The target was the Gp77 phage protein from Bifidobacterium magnum.

Target sequence: MSTRDIIAERDNGCCVRCGKYCIGQTASIHHRKRRSQANKRERDQPQNLVLLCGTGTTGCHGWAHANVADAQTMGYLLHSWEDPAARPVYTKDGWKQPLEDGTYKTIN

Starting minibinder sequence: SPVMAGMSPKAKRAYLQRESNKMMAHRKAMIKLHLADVASGEISLATYNQYADHADEEWQQMIRLLESTGGMKKLAAFLKKELKKIKKRRAKLN

This is the structural model for those sequences.
């Protein structure tokens, strides 16, 4: 099962920010911590990845890059020193912690 | 809204000191990792420069935040000095 398939299954094919169904449409498997800032172990692990609609300039993916502070608050972007395995993501169903096994843990 | 919303001024300063320490330690580790990757040919020098530019941008964001936070000007000045050293060392590679 590819990384894209794991994230699509975890996120039900939907953008984590807006809930739009994205399978077969323009969407991104977005790195929360940039590839340039992630060590090789964490870079492509499910904890560092979220499905966002759009491209780097459109949809929620574009929104995250245009609204860095808010995206960081929601966990769509991480600072270089943050651990994706310890930083929750705000989804349409509330705060979730992505896990190594490709699932979420509900935060509360 | 900012992570620091609702923090006292003292709490904000302590938080930013810890985040700055983490940022500095991480940058040191990533420079070491990336230079090893350049030496092995896993990434080009051009790719290393792109990665370093991204990290410099993050440092500038922290410096600006510190300059806008009461009582943090000394740390901001320290980070500016450290960033200048990092940039100078990188310039010698190019």
């Amino acid at each position: 099962m590819s990384t894209r398939d794991i994230i699509a299954e975890r996120d039900n094919g939907c953008c984590v920010r807006c809930g739009k169904y994205c399978i077969g449409q323009t969407a991104s498997i977005h790195h929360r911590k940039r590839r340039s800032q992630a060590n090789k172990r964490e870079r492509d692990q499910p904890q560092n990845l979220v499905l966002l609609c759009g491209t780097g300039t459109t949809g929620c993916h574009g929104w995250a890059h245009a609204n860095v502070a808010d995206a960081q608050t929601m966990g769509y972007l991480l600072h270089s020193w943050e651990d994706p395995a310890a930083r929750p993501v705000y989804t349409k169903d509330g705060w979730k912690q992505p896990l190594e096994d490709g699932t979420y843990k509900t935060i509360n | 809204s900012p992570v620091m919303a609702g923090m006292s001024p003292k709490a904000k300063r302590a938080y930013l000191q810890r985040e700055s320490n983490k940022m500095m330690a991480h940058r040191k580790a990533m420079i070491k990792l990336h230079l090893a990757d350049v030496a092995s040919g896993e990434i080009s020098l051009a790719t290393y420069n792109q990665y370093a530019d991204h990290a410099d941008e993050e440092w500038q964001q922290m410096i600006r935040l510190l300059e806008s936070t009461g009582g943090m000007k000394k740390l901001a000045a320290f980070l500016k000095k450290e960033l200048k050293k990092i940039k100078k060392r990188r310039a010698k590679l190019n």

Every structure and every effect on binding reported here was computed by a predictive model rather than measured.

The first mutant of the binder was H26Y+Y51L+E57P. In helix 1, H26 had hydrogen-bonded to the target's Q37 and S80 and rested against S80 and W81. In helix 2, Y51 had leaned on target S36, while E57 only grazed target R34. With these changes, the complex was predicted to form far less readily. No reliable binding geometry emerged, so contacts could not explain the loss. Proline lacks the backbone NH that a helix relies on and may have distorted helix 2, although its effect was not isolated.

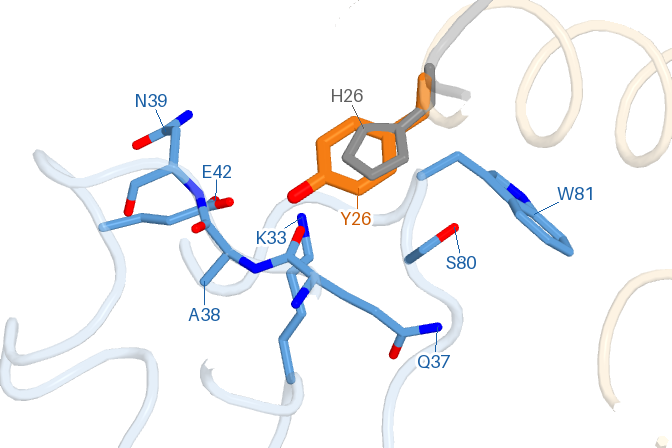
H26Y laid onto the earlier design's pose, with the old side chain gray, the new one orange and target residues, including Q37, S80 and W81, blue. In every panel, a dashed line is a polar contact in that particular model; the discussion ignores those that don't recur across predictions.

E19D+M23V altered two helix 1 residues that met target W81, E19 through a hydrogen bond and M23 through packing. The prediction was that binding fell steeply, and the binder could not be placed with confidence. Both replacements shortened the reach toward the tryptophan, but the β-branched valine, which also suits helices poorly, was perhaps the more disruptive.

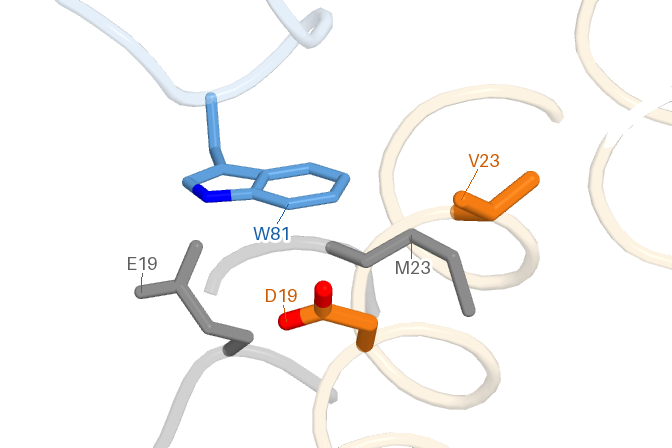
E19D+M23V beside target W81.

L33E replaced a helix 1 leucine that had no lasting contact with the target. It rendered the binder far more potent in predicted binding and gave the best design so far. The glutamate lay against target N39 and K40, hydrogen-bonded to the K40 backbone and formed a salt bridge with R43. An acidic side chain probably suited this polar, positively charged stretch in a way that leucine could not.

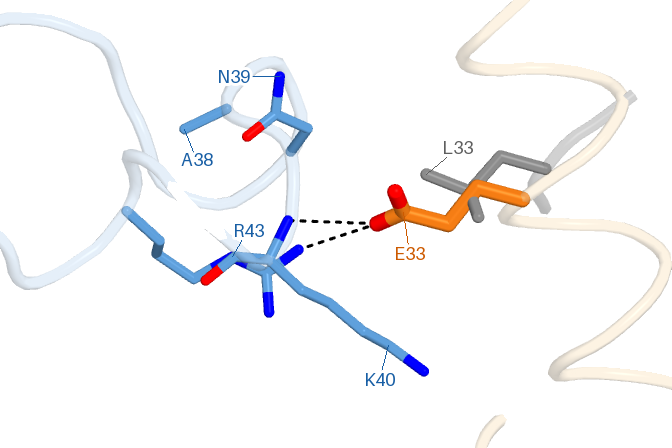
L33E with target A38, N39, K40 and R43.

A25K+E33Y+H54E changed that new glutamate together with A25, which had no steady partner, and H54 in helix 2, which hydrogen-bonded to target R34 and S36. The combination greatly weakened modelled binding and was set aside. E54 made a salt bridge with R34 and kept a bond to S36, but neither K25 nor Y33 engaged the target. Losing the E33 contacts plausibly outweighed anything gained at position 54.

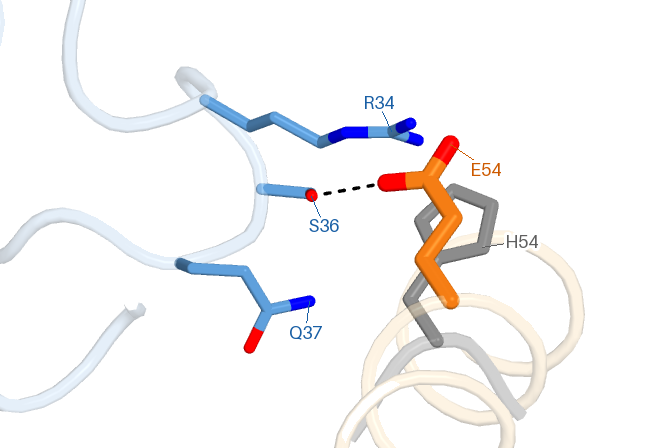
H54E with target R34, S36 and Q37.

K12A+H26Y+H54D involved K12, a helix 1 residue without stable target contacts, and the two histidines, H26 at target Q37, S80 and W81, and H54 at target R34 and S36. The complex was expected to form more readily, and all three changes were carried forward. Y26 still rested on S80 and W81, and now hydrogen-bonded to the target's Q37 and N39 backbones and its E42 side chain. D54 packed against R34 and S36, forming a salt bridge to the former and a hydrogen bond to the latter, while A12 stayed unengaged. Tyrosine's longer reach and aspartate's charge may each have helped, but their shares could not be separated here.

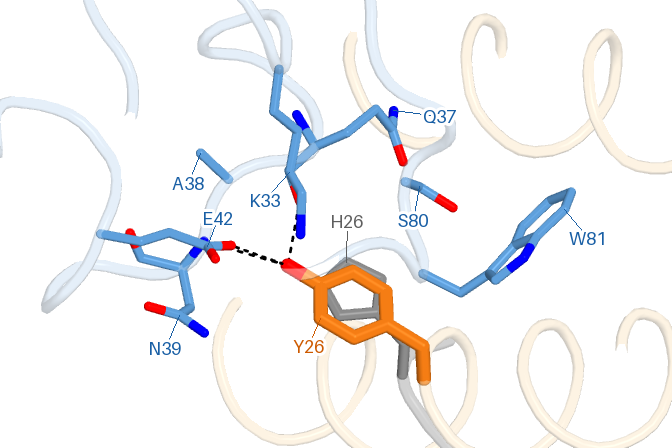
H26Y among target Q37, N39, E42, S80 and W81.

M23F+Y26L+M30I ran along one face of helix 1, where M23 touched target W81, Y26 held its network of hydrogen bonds and M30 lay on target N39. Computed binding was sharply down, and no dependable pose was found. Leucine could not supply side-chain hydrogen bonds, and the rigid phenylalanine and branched isoleucine may have fitted less easily than flexible methionines.

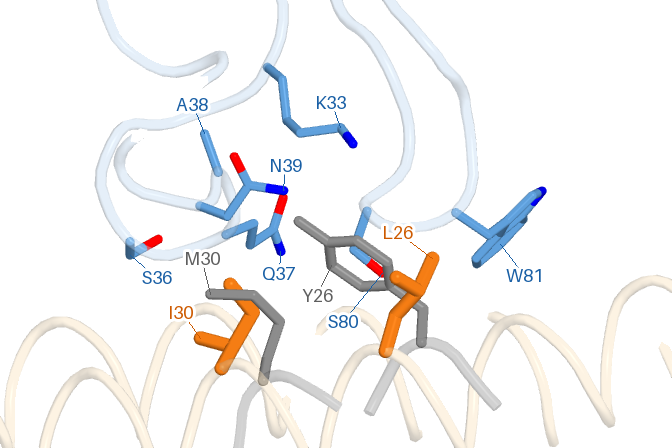
Y26L+M30I near target Q37, A38, N39, S80 and W81.

E33R reversed the charge of the binder residue that lay against target N39 and K40 and bonded to the K40 backbone. This single change made the binder much less potent in the prediction. R33 found no steady partner, and two helix 2 contacts also disappeared: the Y51 backbone bond to target Q37 and the packing of D54 against target S36. Repulsion from the target's K40 and R43 was a likely cause.

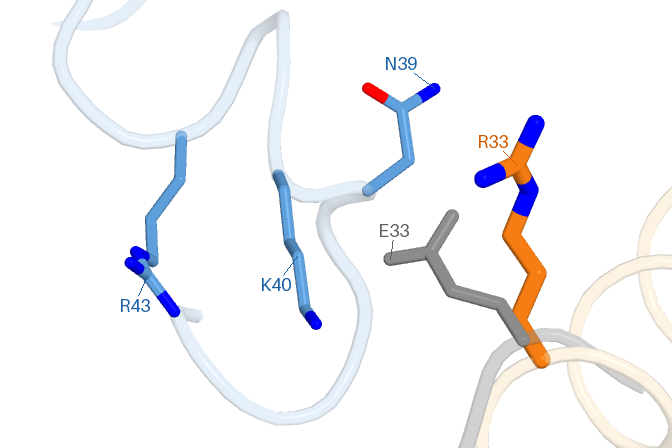
E33R with target N39, K40 and R43.

In E19M+M30L+Y51N, the original residues had contacted target W81, N39 and S36, respectively, with the Y51 backbone also bonding to target Q37. The changes left predicted binding about as it was and were not retained. M19 and N51 preserved the packing but lost the hydrogen bonds, L30 touched both Q37 and N39, and binder E33 regained its salt bridge with target R43. Either these positions were tolerant or small gains and losses cancelled.

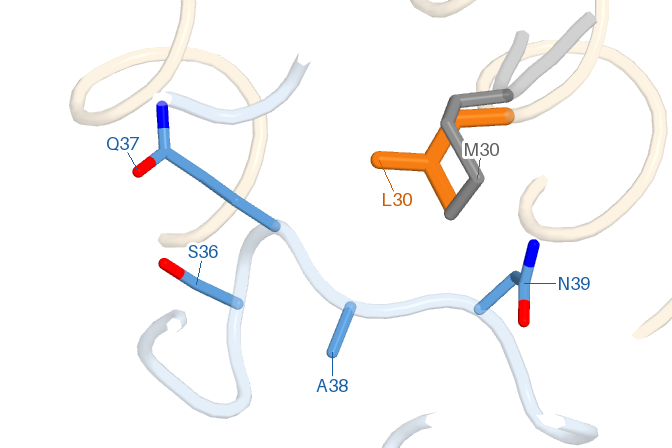
M30L beside target S36, Q37, A38 and N39.

H34Q+A55F changed two residues that scarcely reached the target, H34 in helix 1 near target S36 and A55 in helix 2 near target Q37. With this pair, the complex was predicted to form more readily, and the mutant became the best design so far. Q34 hydrogen-bonded to the S36 backbone, and F55 settled against target Q37 and S80. Binder E58 gained a hydrogen bond to Q37 as the Y51 backbone lost its own. The ring probably filled space that alanine had left empty, although the glutamine's bond could also have contributed.

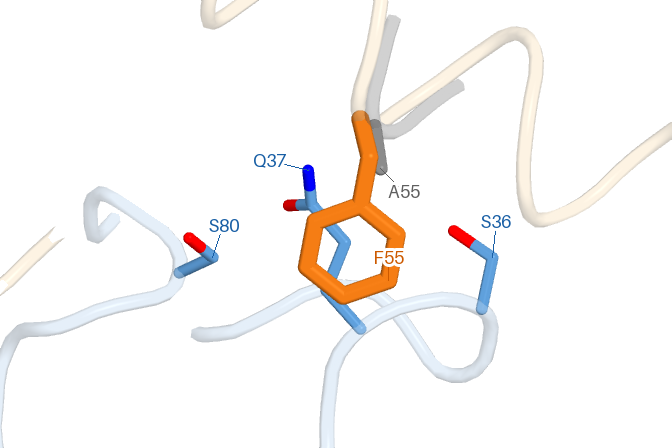
A55F with target S36, Q37 and S80.

M30L+E33R was made in this new background, where M30 rested on target A38 and N39, and E33 only brushed N39. Here the prediction was for reduced binding. L30 packed against target Q37 and N39, R33 hardly met N39, and binder E58 lost its bond to Q37. Because M30L had appeared in a neutral mutant and E33R had been harmful alone, the arginine was the likelier cause, perhaps through repulsion that needed no close contact.

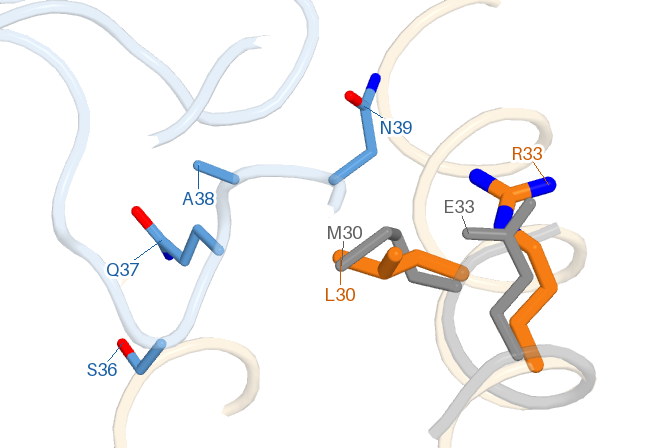
M30L+E33R along target S36, Q37, A38 and N39.

M23L+E42D made conservative changes to M23, which lay against target W81, and to the binder's own E42, a loop residue salt-bridged to target K40. It rendered the binder neither more nor less potent in modelled binding and was not kept. Both contacts survived, suggesting that another aliphatic side chain and a shorter acid could do the same jobs.

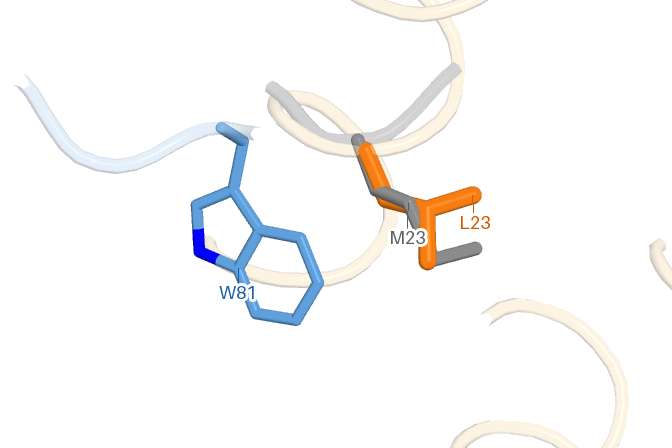
M23L beside target W81.

M23Y+Y26H changed two binder residues in contact with target W81, of which Y26 also bonded to the target's Q37, N39 and E42. Together the changes weakened predicted binding. Y23 still touched W81, and H26 kept the packing on S80 and W81 while bonding to the Q37 and S80 backbones, but the links to N39 and E42 were gone. From this mutant alone, either those lost bonds or the bulk at position 23 could have been responsible.

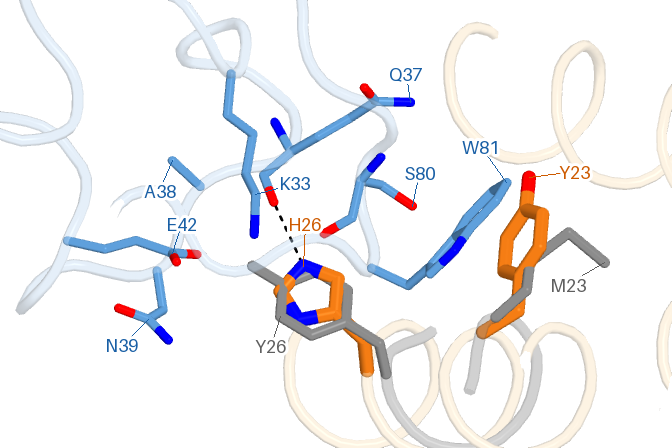
M23Y+Y26H among target Q37, N39, E42, S80 and W81.

Y26H was then made alone in the best design so far, removing the same tyrosine and its bonds to target Q37, N39 and E42. The complex was expected to form about as readily as before, and tyrosine stayed in place. H26 made the same contacts as in the double mutant, and binder E58 lost its bond to Q37. Either polar ring therefore seemed adequate, which pointed to M23Y as the source of the preceding loss. It also hinted that the gain from K12A+H26Y+H54D had owed little to the tyrosine, though the background had since changed.

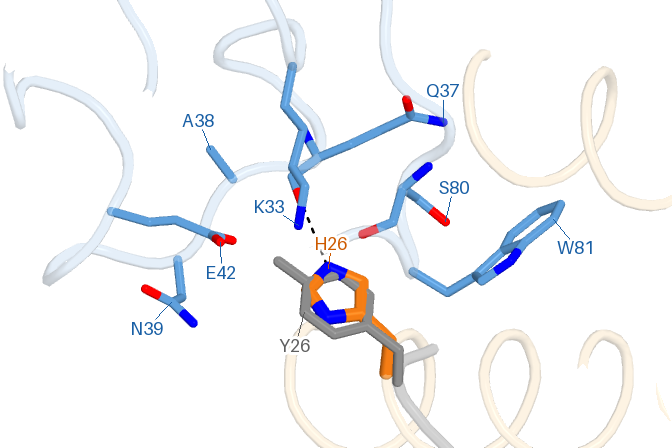
Y26H with target Q37, N39, E42, S80 and W81.

Q34H+F55G+W59M replaced the glutamine bonded to the target's S36 backbone, the phenylalanine lying on target Q37 and S80, and a helix 2 tryptophan with no persistent target contact. Predicted binding went down. H34 and G55 only grazed S36 and Q37, respectively, and M59 remained unengaged. The loss of two contacts offered a plausible explanation, and glycine may also have loosened the helix.

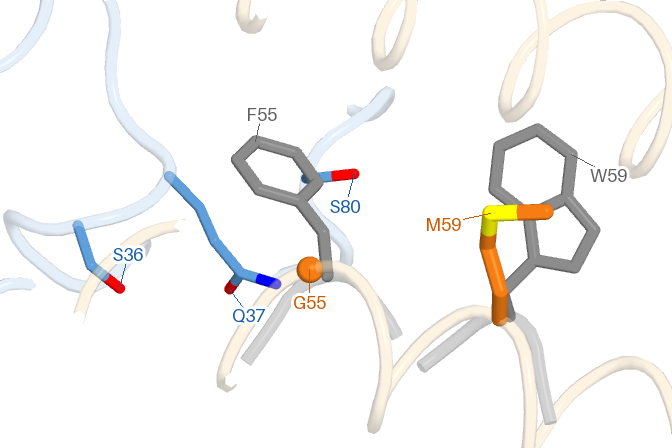
F55G+W59M with target S36, Q37 and S80.

E19D shortened the helix 1 glutamate that both hydrogen-bonded to target W81 and packed against it. The binder was computed to be about as potent as before, and the change was not adopted. D19 kept the packing without the bond, which thus appeared dispensable. This also cast suspicion on the valine in E19D+M23V, although that pair had been made in the starting design.

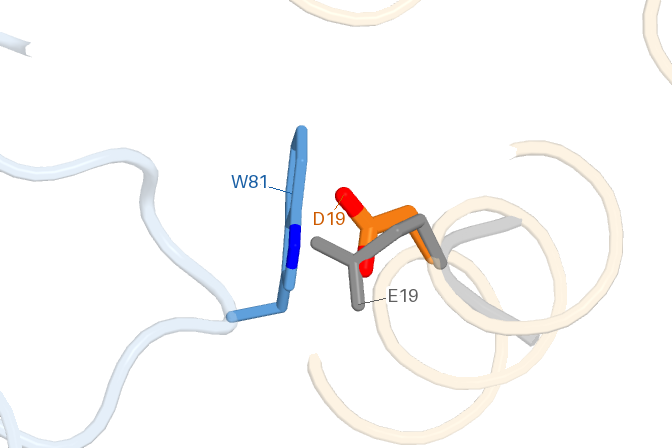
E19D next to target W81.

E19M removed the charge from the same partner of target W81. It left modelled binding essentially unchanged, and the glutamate was retained. M19 lay against the tryptophan without a hydrogen bond, suggesting that this position did not need an acid.

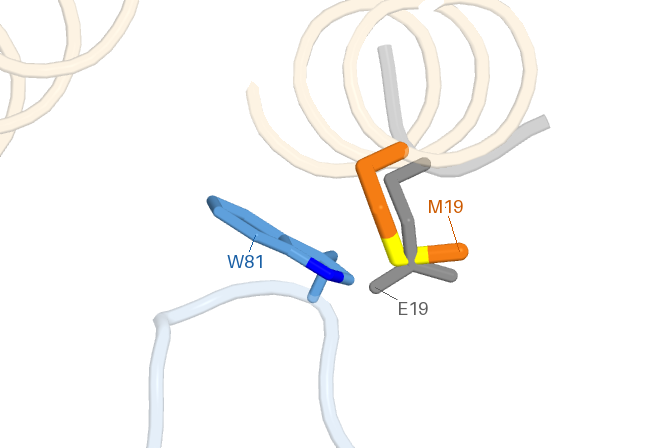
E19M next to target W81.

The best design overall carried K12A+H26Y+L33E+H34Q+H54D+A55F. Its interface was modelled with confidence, and it was predicted to bind far better than the starting design.

Final sequence: SPVMAGMSPKAARAYLQRESNKMMAYRKAMIKEQLADVASGEISLATYNQYADDFDEEWQQMIRLLESTGGMKKLAAFLKKELKKIKKRRAKLN

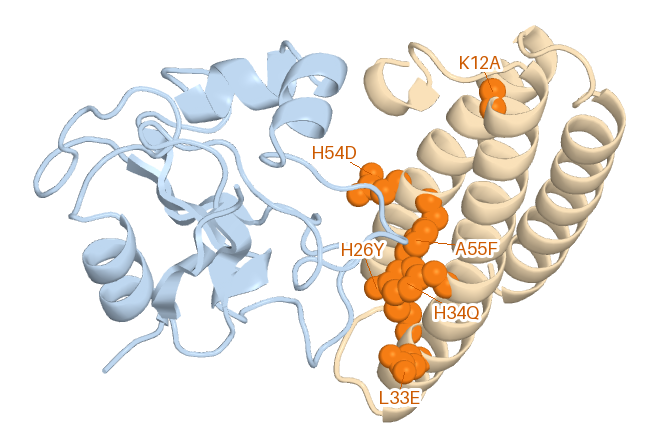
The whole final complex, with the target pale blue, the binder pale orange and the side chains that differ from the start shown as orange spheres.

Taken together, the predictions favored a binder whose two helices presented acids to the target's basic stretch from R34 to R43. Glutamate at binder position 33 gave the only gain traced to a single change, even though its direct contacts had faded in the final model. Binder D54 paired with target R34, and binder D37 and E42 paired with target K40, with aspartate also accepted at 42. Around target S36 to N39, the favored binder offered glutamine at 34 for a backbone hydrogen bond, phenylalanine at 55 for packing, and further packing from the apparently more tolerant positions 30 and 51.

At the other anchor, target S80 and W81, the predictions favored enclosing the tryptophan with binder positions 19, 22, 23, 26, 58 and 62, while E58 hydrogen-bonded to S80. Methionine or leucine suited position 23, a ring capable of hydrogen bonding suited 26, and position 19 accepted glutamate, aspartate or methionine. The clearest thing to avoid was a positive charge at 33. On the weaker evidence of combined changes, the predictions also disfavored tyrosine at 33, aromatic residues or valine at 23, leucine at 26, and proline or glycine within helix 2.